Client: The target is a GIY-YIG domain-containing protein from Actinomycetes.

Target sequence: MPALPGVYVVFRPVDPDDPKALPDFLPTSPAGRFKRRDPSESVEKLQREWVAGAEVLYIGKADAGEGGRRGLKKRLDEYRRFGAGEPVGHWGGRYIWQLADAEQLLVAWRPVLDENPEDVEERLLKDFKRLYGALPFANLWEGRRKKQRNVGG

Starting minibinder sequence: MKRISALELTEEEMEGFVALAASGAIYTPERQEAEIFYLSEKEGYDKEFLRKLAEKVKEFRAQ

Predicted starting complex, target first:
Amino acid sequence: MPALPGVYVVFRPVDPDDPKALPDFLPTSPAGRFKRRDPSESVEKLQREWVAGAEVLYIGKADAGEGGRRGLKKRLDEYRRFGAGEPVGHWGGRYIWQLADAEQLLVAWRPVLDENPEDVEERLLKDFKRLYGALPFANLWEGRRKKQRNVGG
Amino acid sequence: MKRISALELTEEEMEGFVALAASGAIYTPERQEAEIFYLSEKEGYDKEFLRKLAEKVKEFRAQ
Repeated sequence: MPALPGVYVVFRPVDPDDPKALPDFLPTSPAGRFKRRDPSESVEKLQREWVAGAEVLYIGKADAGEGGRRGLKKRLDEYRRFGAGEPVGHWGGRYIWQLADAEQLLVAWRPVLDENPEDVEERLLKDFKRLYGALPFANLWEGRRKKQRNVGG
Repeated sequence: MKRISALELTEEEMEGFVALAASGAIYTPERQEAEIFYLSEKEGYDKEFLRKLAEKVKEFRAQ
């Protein structure tokens, strides 16, 4: 995975015999605390947010950062470390870590060099929303109207 | 999680993947063909492109 800006998609295969089955959720998250916030959500809330039949759980971006020091490699490493309990800043998409099968999740990614990764992420989110009428399961940060005013740039 | 299993996609592949994966069509041949037909008719995707993409993802998952 390169140290380039880009977008990524976290996905979970569905059971072809029961593609709309709810997954098993852990009662508390194994993820790290970030800014003293507990990452855990109630199982009831996670079940309400679940998008039945969708394999895409989270769509995210990685910016180049100051001096090109960030990118996909660093962003996804932060995501993995956060899920493992480290106090690393990847609060977005935290719901996936309460999946009992979180260790089996897959990632698809592409570098984005010729436009802003945020614009590509937005197009992918709009495509998902058009197909399902909702944002992906774990995109509540970027999909919640109140939080959209705090997402600059 | 100690590592991430990751697949690199092109721009067109990423867009097609989100459309296919949103439906769960990648899993069953019958659903795959039905969704590919829908996406071709309503969204303008090339059918053979989507079939190849689905196989690429299936091969990745089988690793």

Consultant: All structures and binding effects here are computed predictions, with no experimental test behind them.

Client: What does the binder substitution T28V do?

Consultant: Thr28, in the loop after the binder's first helix, rests against target Pro16. The variant ranks higher and becomes the parent for the next substitution. Valine meets target Pro19 instead, and binder Ile26 and Tyr27 gain backbone hydrogen bonds to target Glu55. Replacing a hydroxyl with a methyl probably suits this proline-rich surface and may help the loop settle.

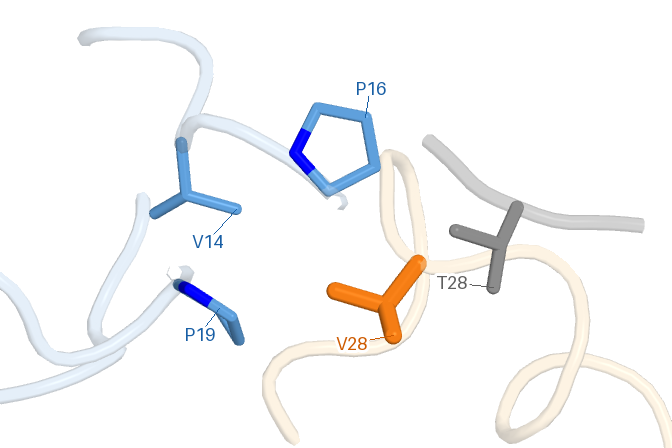
T28V near target Val14, Pro16 and Pro19, with the old side chain gray, the new one orange and target residues blue. Throughout, dashed lines are the polar contacts of just the one model drawn; the text follows the consensus of the predictions, so the two can differ.

Client: How about A21W, in the first helix?

Consultant: Ala21 makes light contact with target Ala54, Glu55 and Val56. Tryptophan is predicted to be strongly deleterious, so alanine stays. The variant cannot be placed reliably on the target, leaving no new contacts to interpret. The helix may approach too closely here to admit an indole ring.

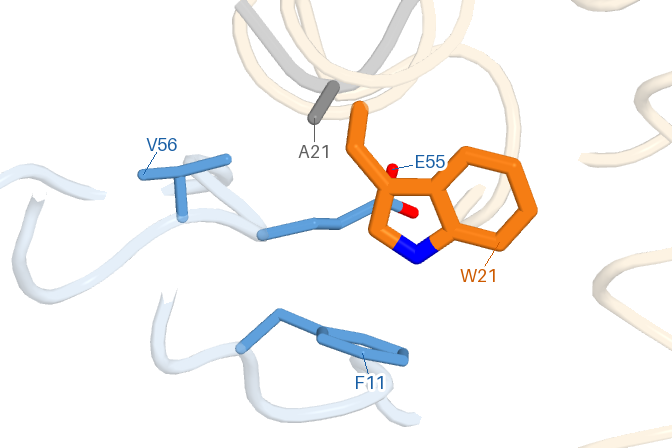
A21W laid onto the parent's pose, with target Phe11, Glu55 and Val56.

Client: And A19M, in the same helix?

Consultant: Ala19 only grazes target Leu131. Methionine ranks higher and is carried forward. It lies against target Asp127 and Leu131, while binder Val18 loses contact with target Phe128. The longer side chain may cover more of the target helix, although this trade of contacts does not establish that methionine is needed.

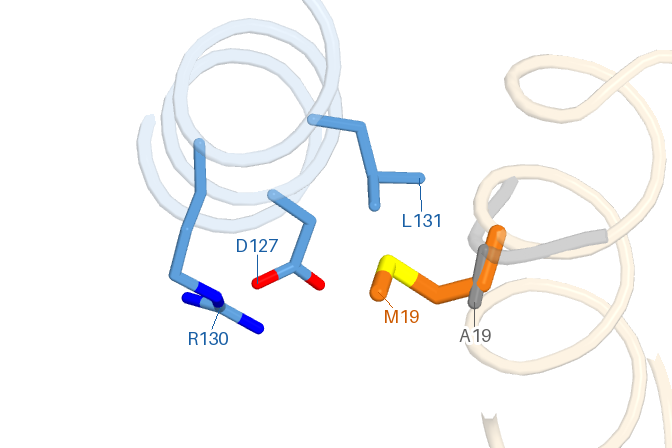
A19M beside target Asp127, Arg130 and Leu131.

Client: What happens with I26N?

Consultant: Ile26 is in the loop after the first helix and has a backbone hydrogen bond to target Glu55. This variant ranks far lower and is dropped. Asparagine hardly reaches Glu55, and binder Tyr27 also loses its hydrogen bond to that residue. New contacts elsewhere, including Tyr27 with target Val14 and Pro16, do not compensate. The branched, nonpolar isoleucine probably holds the loop in a shape that presents its backbone to Glu55.

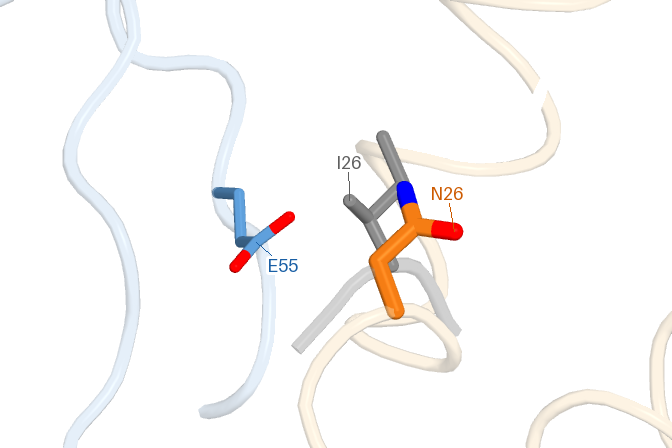
I26N with target Glu55.

Client: What about Y27F, next door?

Consultant: Tyr27 lies against target Pro13 and Glu55, with a backbone hydrogen bond to the latter. The substitution is predicted to be beneficial and joins the parent. Phenylalanine keeps those interactions, and binder Ile4 gains a contact with target Tyr79. The ring seems to be the useful part, and removing its hydroxyl may make it easier to bury beside a proline.

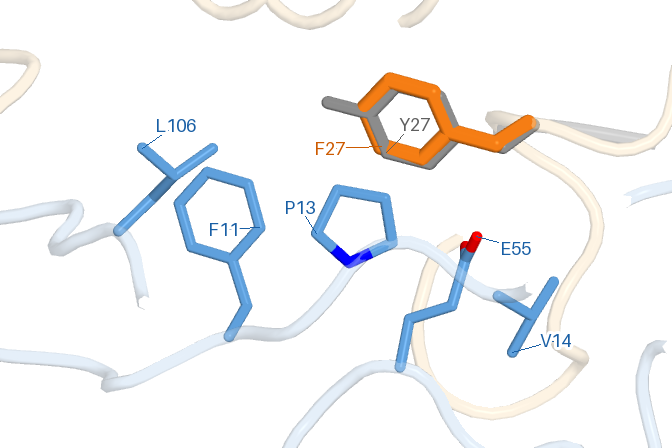
Y27F among target Phe11, Pro13, Val14, Glu55 and Leu106.

Client: How does R61A fare?

Consultant: Arg61, in the third helix, leans on target Pro13 and Leu106. Alanine ranks higher, giving a new parent. It only brushes those residues. Meanwhile binder Met1 trades packing against target Arg80 and Glu103 for Tyr79 and gains backbone hydrogen bonds with target Ala102 and Glu103, while binder Ile4 leaves target Leu76. Removing a flexible, charged side chain from a nonpolar patch may help, but the rearranged N-terminus could also contribute.

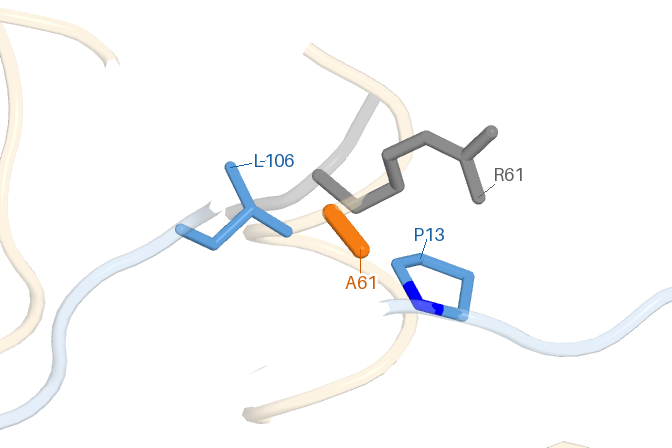
R61A next to target Pro13 and Leu106.

Client: What does E43Y do in the second helix?

Consultant: Glu43 forms a salt bridge with target Arg130. With tyrosine the design ranks lower, so glutamate remains. The ring contacts target Arg130 and Leu131, but that packing apparently does not repay the loss of the charge pair.

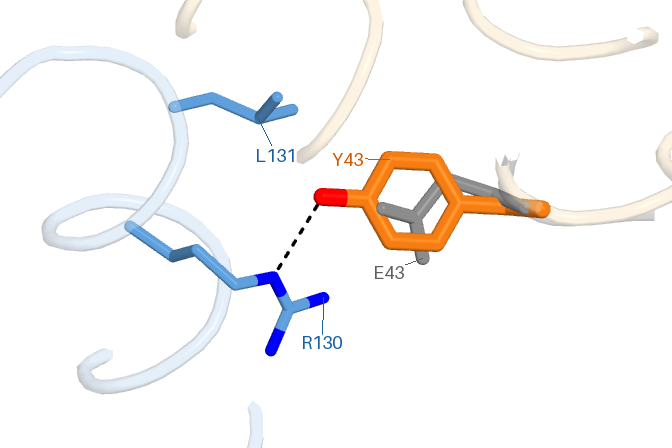
E43Y with target Arg130 and Leu131.

Client: And L7F, in the N-terminal loop?

Consultant: Leu7 touches target Ala108, and its backbone pairs with the backbone of target Val107 and Trp109. Phenylalanine is predicted to be deleterious and is not kept. It preserves the pairing and adds contacts with target Phe11 and Val107, but binder Met1 loses its contact with target Tyr79 and its backbone pairing with Ala102 and Glu103. Accommodating the ring may displace the N-terminus, offsetting the extra local contact.

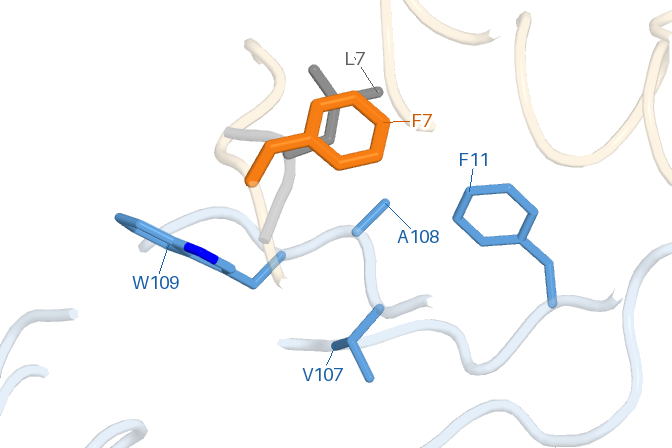
L7F alongside target Phe11, Val107, Ala108 and Trp109.

Client: What is the prediction for E30Q?

Consultant: Glu30, in the second helix, has a glancing contact with target Pro16. The substitution comes out as neutral, and the parent stands. Glutamine has no persistent target partner, suggesting that this charge matters little. Binder Met1 loses the same interactions as in L7F, so their loss alone probably does not explain that earlier result.

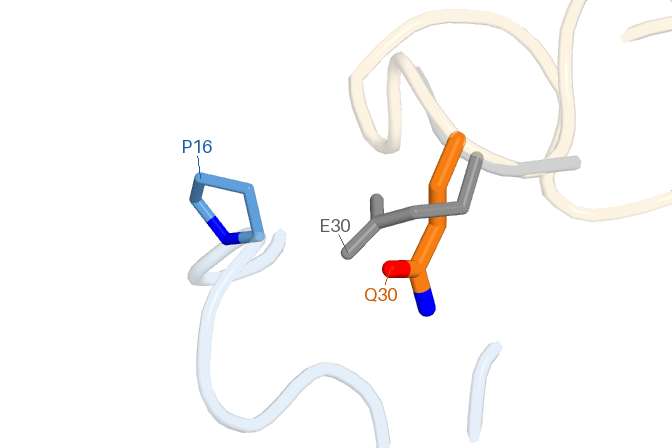
E30Q near target Pro16.

Client: What about reversing a charge with R3D?

Consultant: Arg3, in the N-terminal loop, just reaches target Arg80. The variant ranks lower, and arginine stays. Aspartate forms a salt bridge with Arg80, and binder Ala22 gains contact with target Tyr132, but binder Ala25 loses a backbone hydrogen bond to target Glu55. The contacts give no clear explanation, though an exposed salt bridge often adds little because water already solvates both charges.

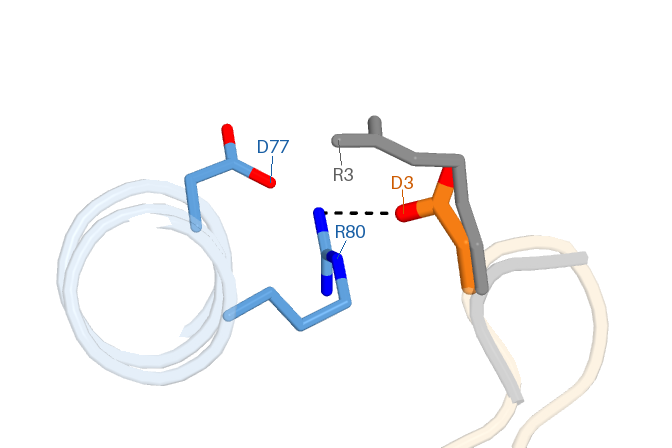
R3D with target Asp77 and Arg80.

Client: What if M19A restores the original alanine?

Consultant: Met19 rests on target Asp127 and Leu131. The reversal is predicted to be neutral, so the parent keeps methionine. Alanine retains only a faint contact with Leu131, while binder Glu43 now meets that leucine and binder Met14 loses target Val7. Glu43 may partly fill in. Either way, methionine's earlier advantage is not evident in this background.

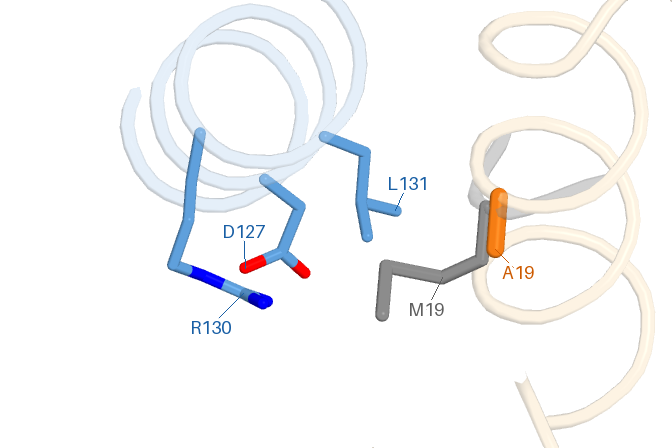
M19A beside target Asp127, Arg130 and Leu131.

Client: How does S23M compare?

Consultant: Ser23, late in the first helix, has no lasting target contact in the parent. Methionine ranks about the same and is not adopted. It reaches target Leu131, but a contact at the rim may be worth only about as much as it costs to restrain a flexible side chain.

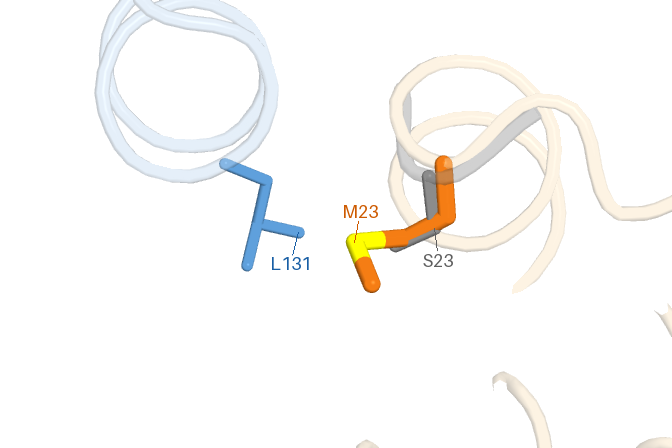
S23M with target Leu131.

Client: What about L9F?

Consultant: Leu9, just before the first helix, sits against target Ala108 and shares a backbone hydrogen bond with target Trp109. Phenylalanine ranks lower, so leucine is retained. Both interactions survive, and the contacts therefore do not explain the drop. A rigid, flat ring may fit this junction less comfortably than leucine.

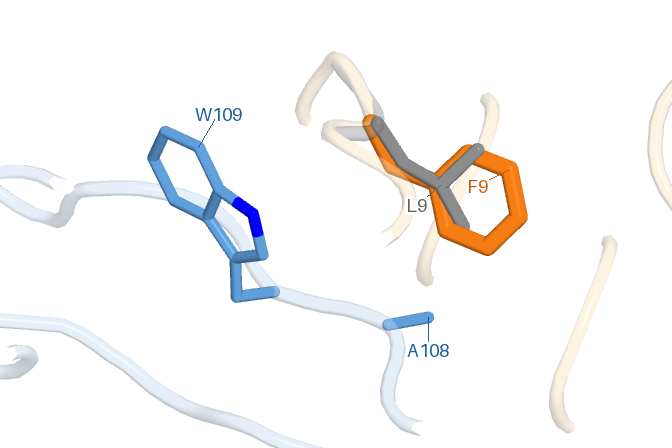
L9F next to target Ala108 and Trp109.

Client: And E11V, early in the first helix?

Consultant: Glu11 lies against target Arg110, close to the like charge of target Glu115. Valine is predicted to be strongly deleterious and is discarded. It still touches Arg110 and removes the possible repulsion, but it cannot complement a positive charge. In the starting design Glu11 forms salt bridges with target Arg110 and Arg123. Although the parent lacks those bridges, attraction to the arginines may still matter.

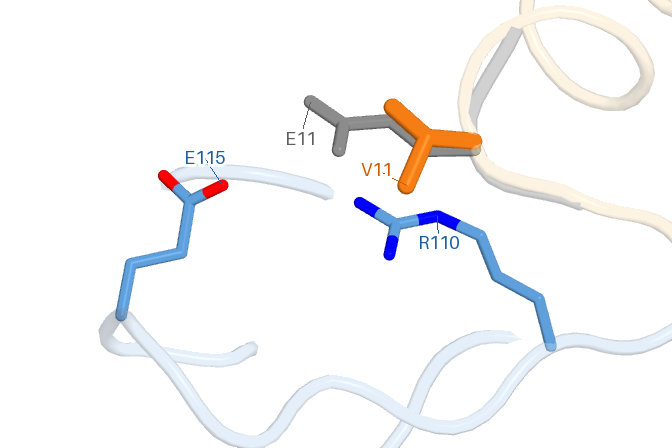
E11V with target Arg110 and Glu115.

Client: What happens with L20D?

Consultant: Leu20, in the first helix, only skims target Glu55. The variant ranks far lower, leaving the parent unchanged. No dependable bound arrangement emerges, so any reason is tentative. Aspartate could repel Glu55, weaken the helix or remove nonpolar packing within the binder.

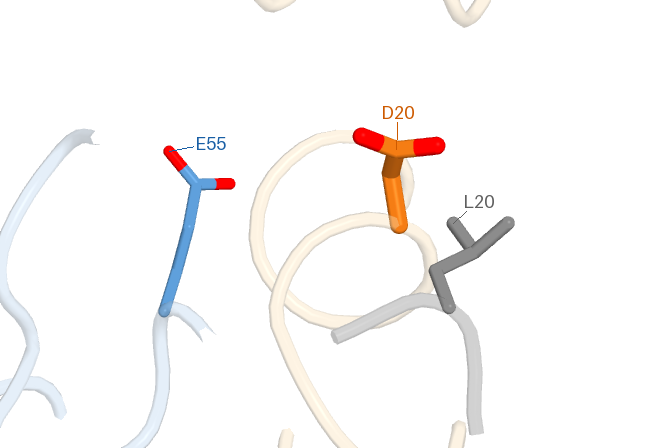
L20D near target Glu55.

Client: How does V18W turn out?

Consultant: Val18 points from the first helix toward target Ile59, Leu124 and Phe128. Tryptophan ranks far lower and is rejected. The binder shifts, with the ring now against target Val7, Tyr8, Val9 and Leu124. Backbone hydrogen bonds from binder Met1 to target Ala102 and from binder Leu7 to target Val107 disappear. The ring is probably too large for the space that valine occupies.

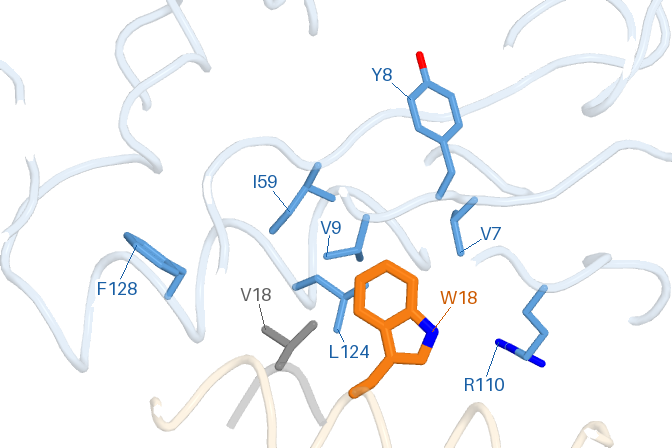
V18W among target Val7, Tyr8, Val9, Ile59, Leu124 and Phe128.

Client: What does L9W do?

Consultant: Leu9 contacts target Ala108 and pairs through its backbone with target Trp109. A strongly deleterious effect is predicted, so leucine stays. Tryptophan keeps both interactions, but binder Ala6, Leu7 and Ala21 lose packing against target Val107, Ala108 and Val56, respectively. Gains elsewhere, including a salt bridge from binder Glu11 to target Arg110, do not rescue it. Together with L9F, this suggests a penalty that grows with ring size.

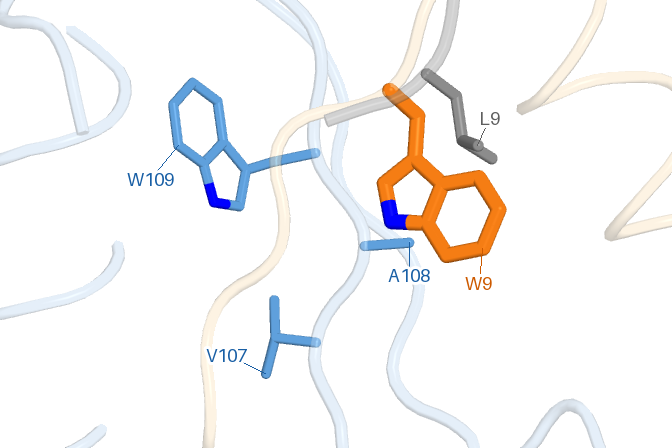
L9W alongside target Val107, Ala108 and Trp109.

Client: And E11I?

Consultant: Glu11, as before, touches target Arg110 near target Glu115. Isoleucine ranks far lower and is not carried forward. It keeps the Arg110 contact, and binder Glu8 and Glu15 form salt bridges with target Arg110 and Arg123, respectively. Yet binder Met14 loses Arg110, and, as with valine, binder Ala21 and Ala25 lose their interactions with target Val56 and Glu55. Charge may be only part of the explanation, since both replacements branch at the beta carbon and could disturb the start of the helix.

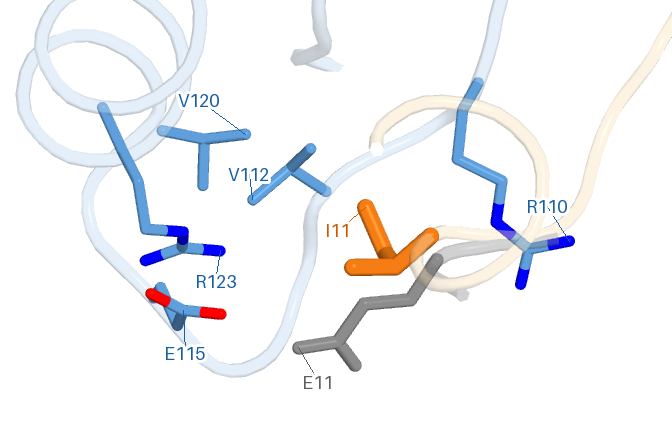
E11I with target Arg110, Val112, Glu115, Val120 and Arg123.

Client: What about S23N?

Consultant: Ser23 has no regular partner on the target. Asparagine ranks lower, so serine remains. The amide makes marginal contact with target Gly53 and Leu131, while binder Met14, Val18 and Ala21 lose contact with target Val7, Ile59 and Val56, respectively. Since methionine is tolerated, size is an unlikely cause. Asparagine may instead alter how the helix sits.

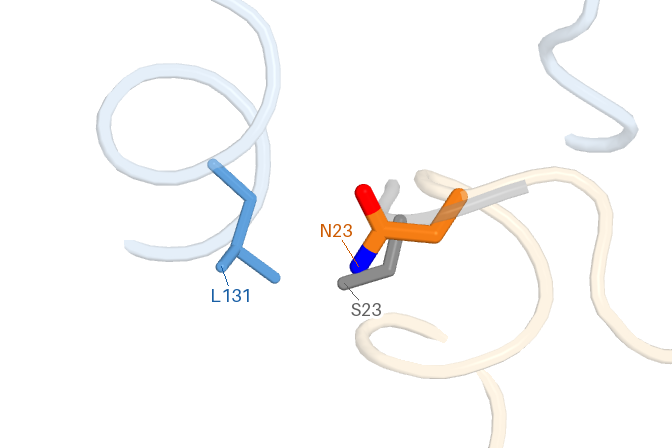
S23N beside target Leu131.

Client: Which design is best overall?

Consultant: The one carrying T28V, A19M, Y27F and R61A. It ranks far higher than the starting design, and its interface is predicted with confidence.

Final sequence: MKRISALELTEEEMEGFVMLAASGAIFVPERQEAEIFYLSEKEGYDKEFLRKLAEKVKEFAAQ

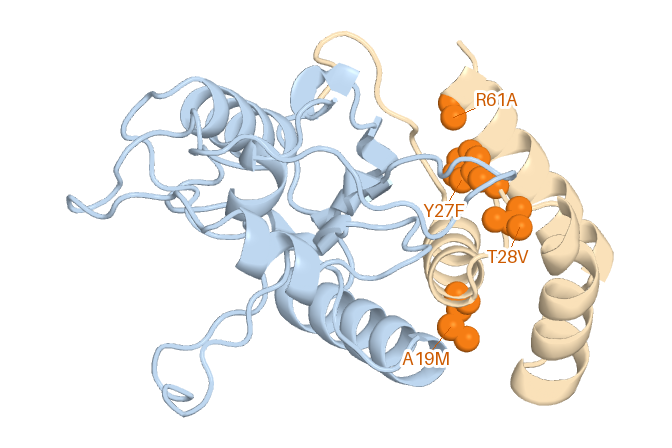
The whole final complex, with the target pale blue, the binder pale orange and side chains that differ from the start as orange spheres.

Client: What does this target want from a binder?

Consultant: The predictions favor an N-terminal loop that pairs its backbone with target Val107 and Trp109, with leucine rather than aromatic rings at binder positions 7 and 9. The first helix supplies a closely fitted nonpolar face. Binder Met14 and Phe17 cover target Val9 and Ala108, binder Val18 meets target Ile59, Leu124 and Phe128, and the small binder Ala21 sits against target Glu55 and Val56. Binder Val57 and Phe60 cover target Phe11, although they, like Met14 and Phe17, are not probed by substitution.

In the middle loop, the predictions favor nonpolar Ile26, Phe27 and Val28, with backbone hydrogen bonds from binder positions 25 to 27 to target Glu55. They also prefer glutamate at binder positions 11 and 43, facing target Arg110 and Arg130, and alanine over arginine at 61. Methionine at 19 appears optional, and 23 accepts serine or methionine.

The largest predicted penalties come from tryptophan at binder positions 9, 18 or 21, valine or isoleucine at 11, aspartate at 20 and asparagine at 26. Aspartate at 3, asparagine at 23 and tyrosine at 43 are also best avoided. Preserving the close fit and the backbone hydrogen bonds appears to matter more than adding contacts.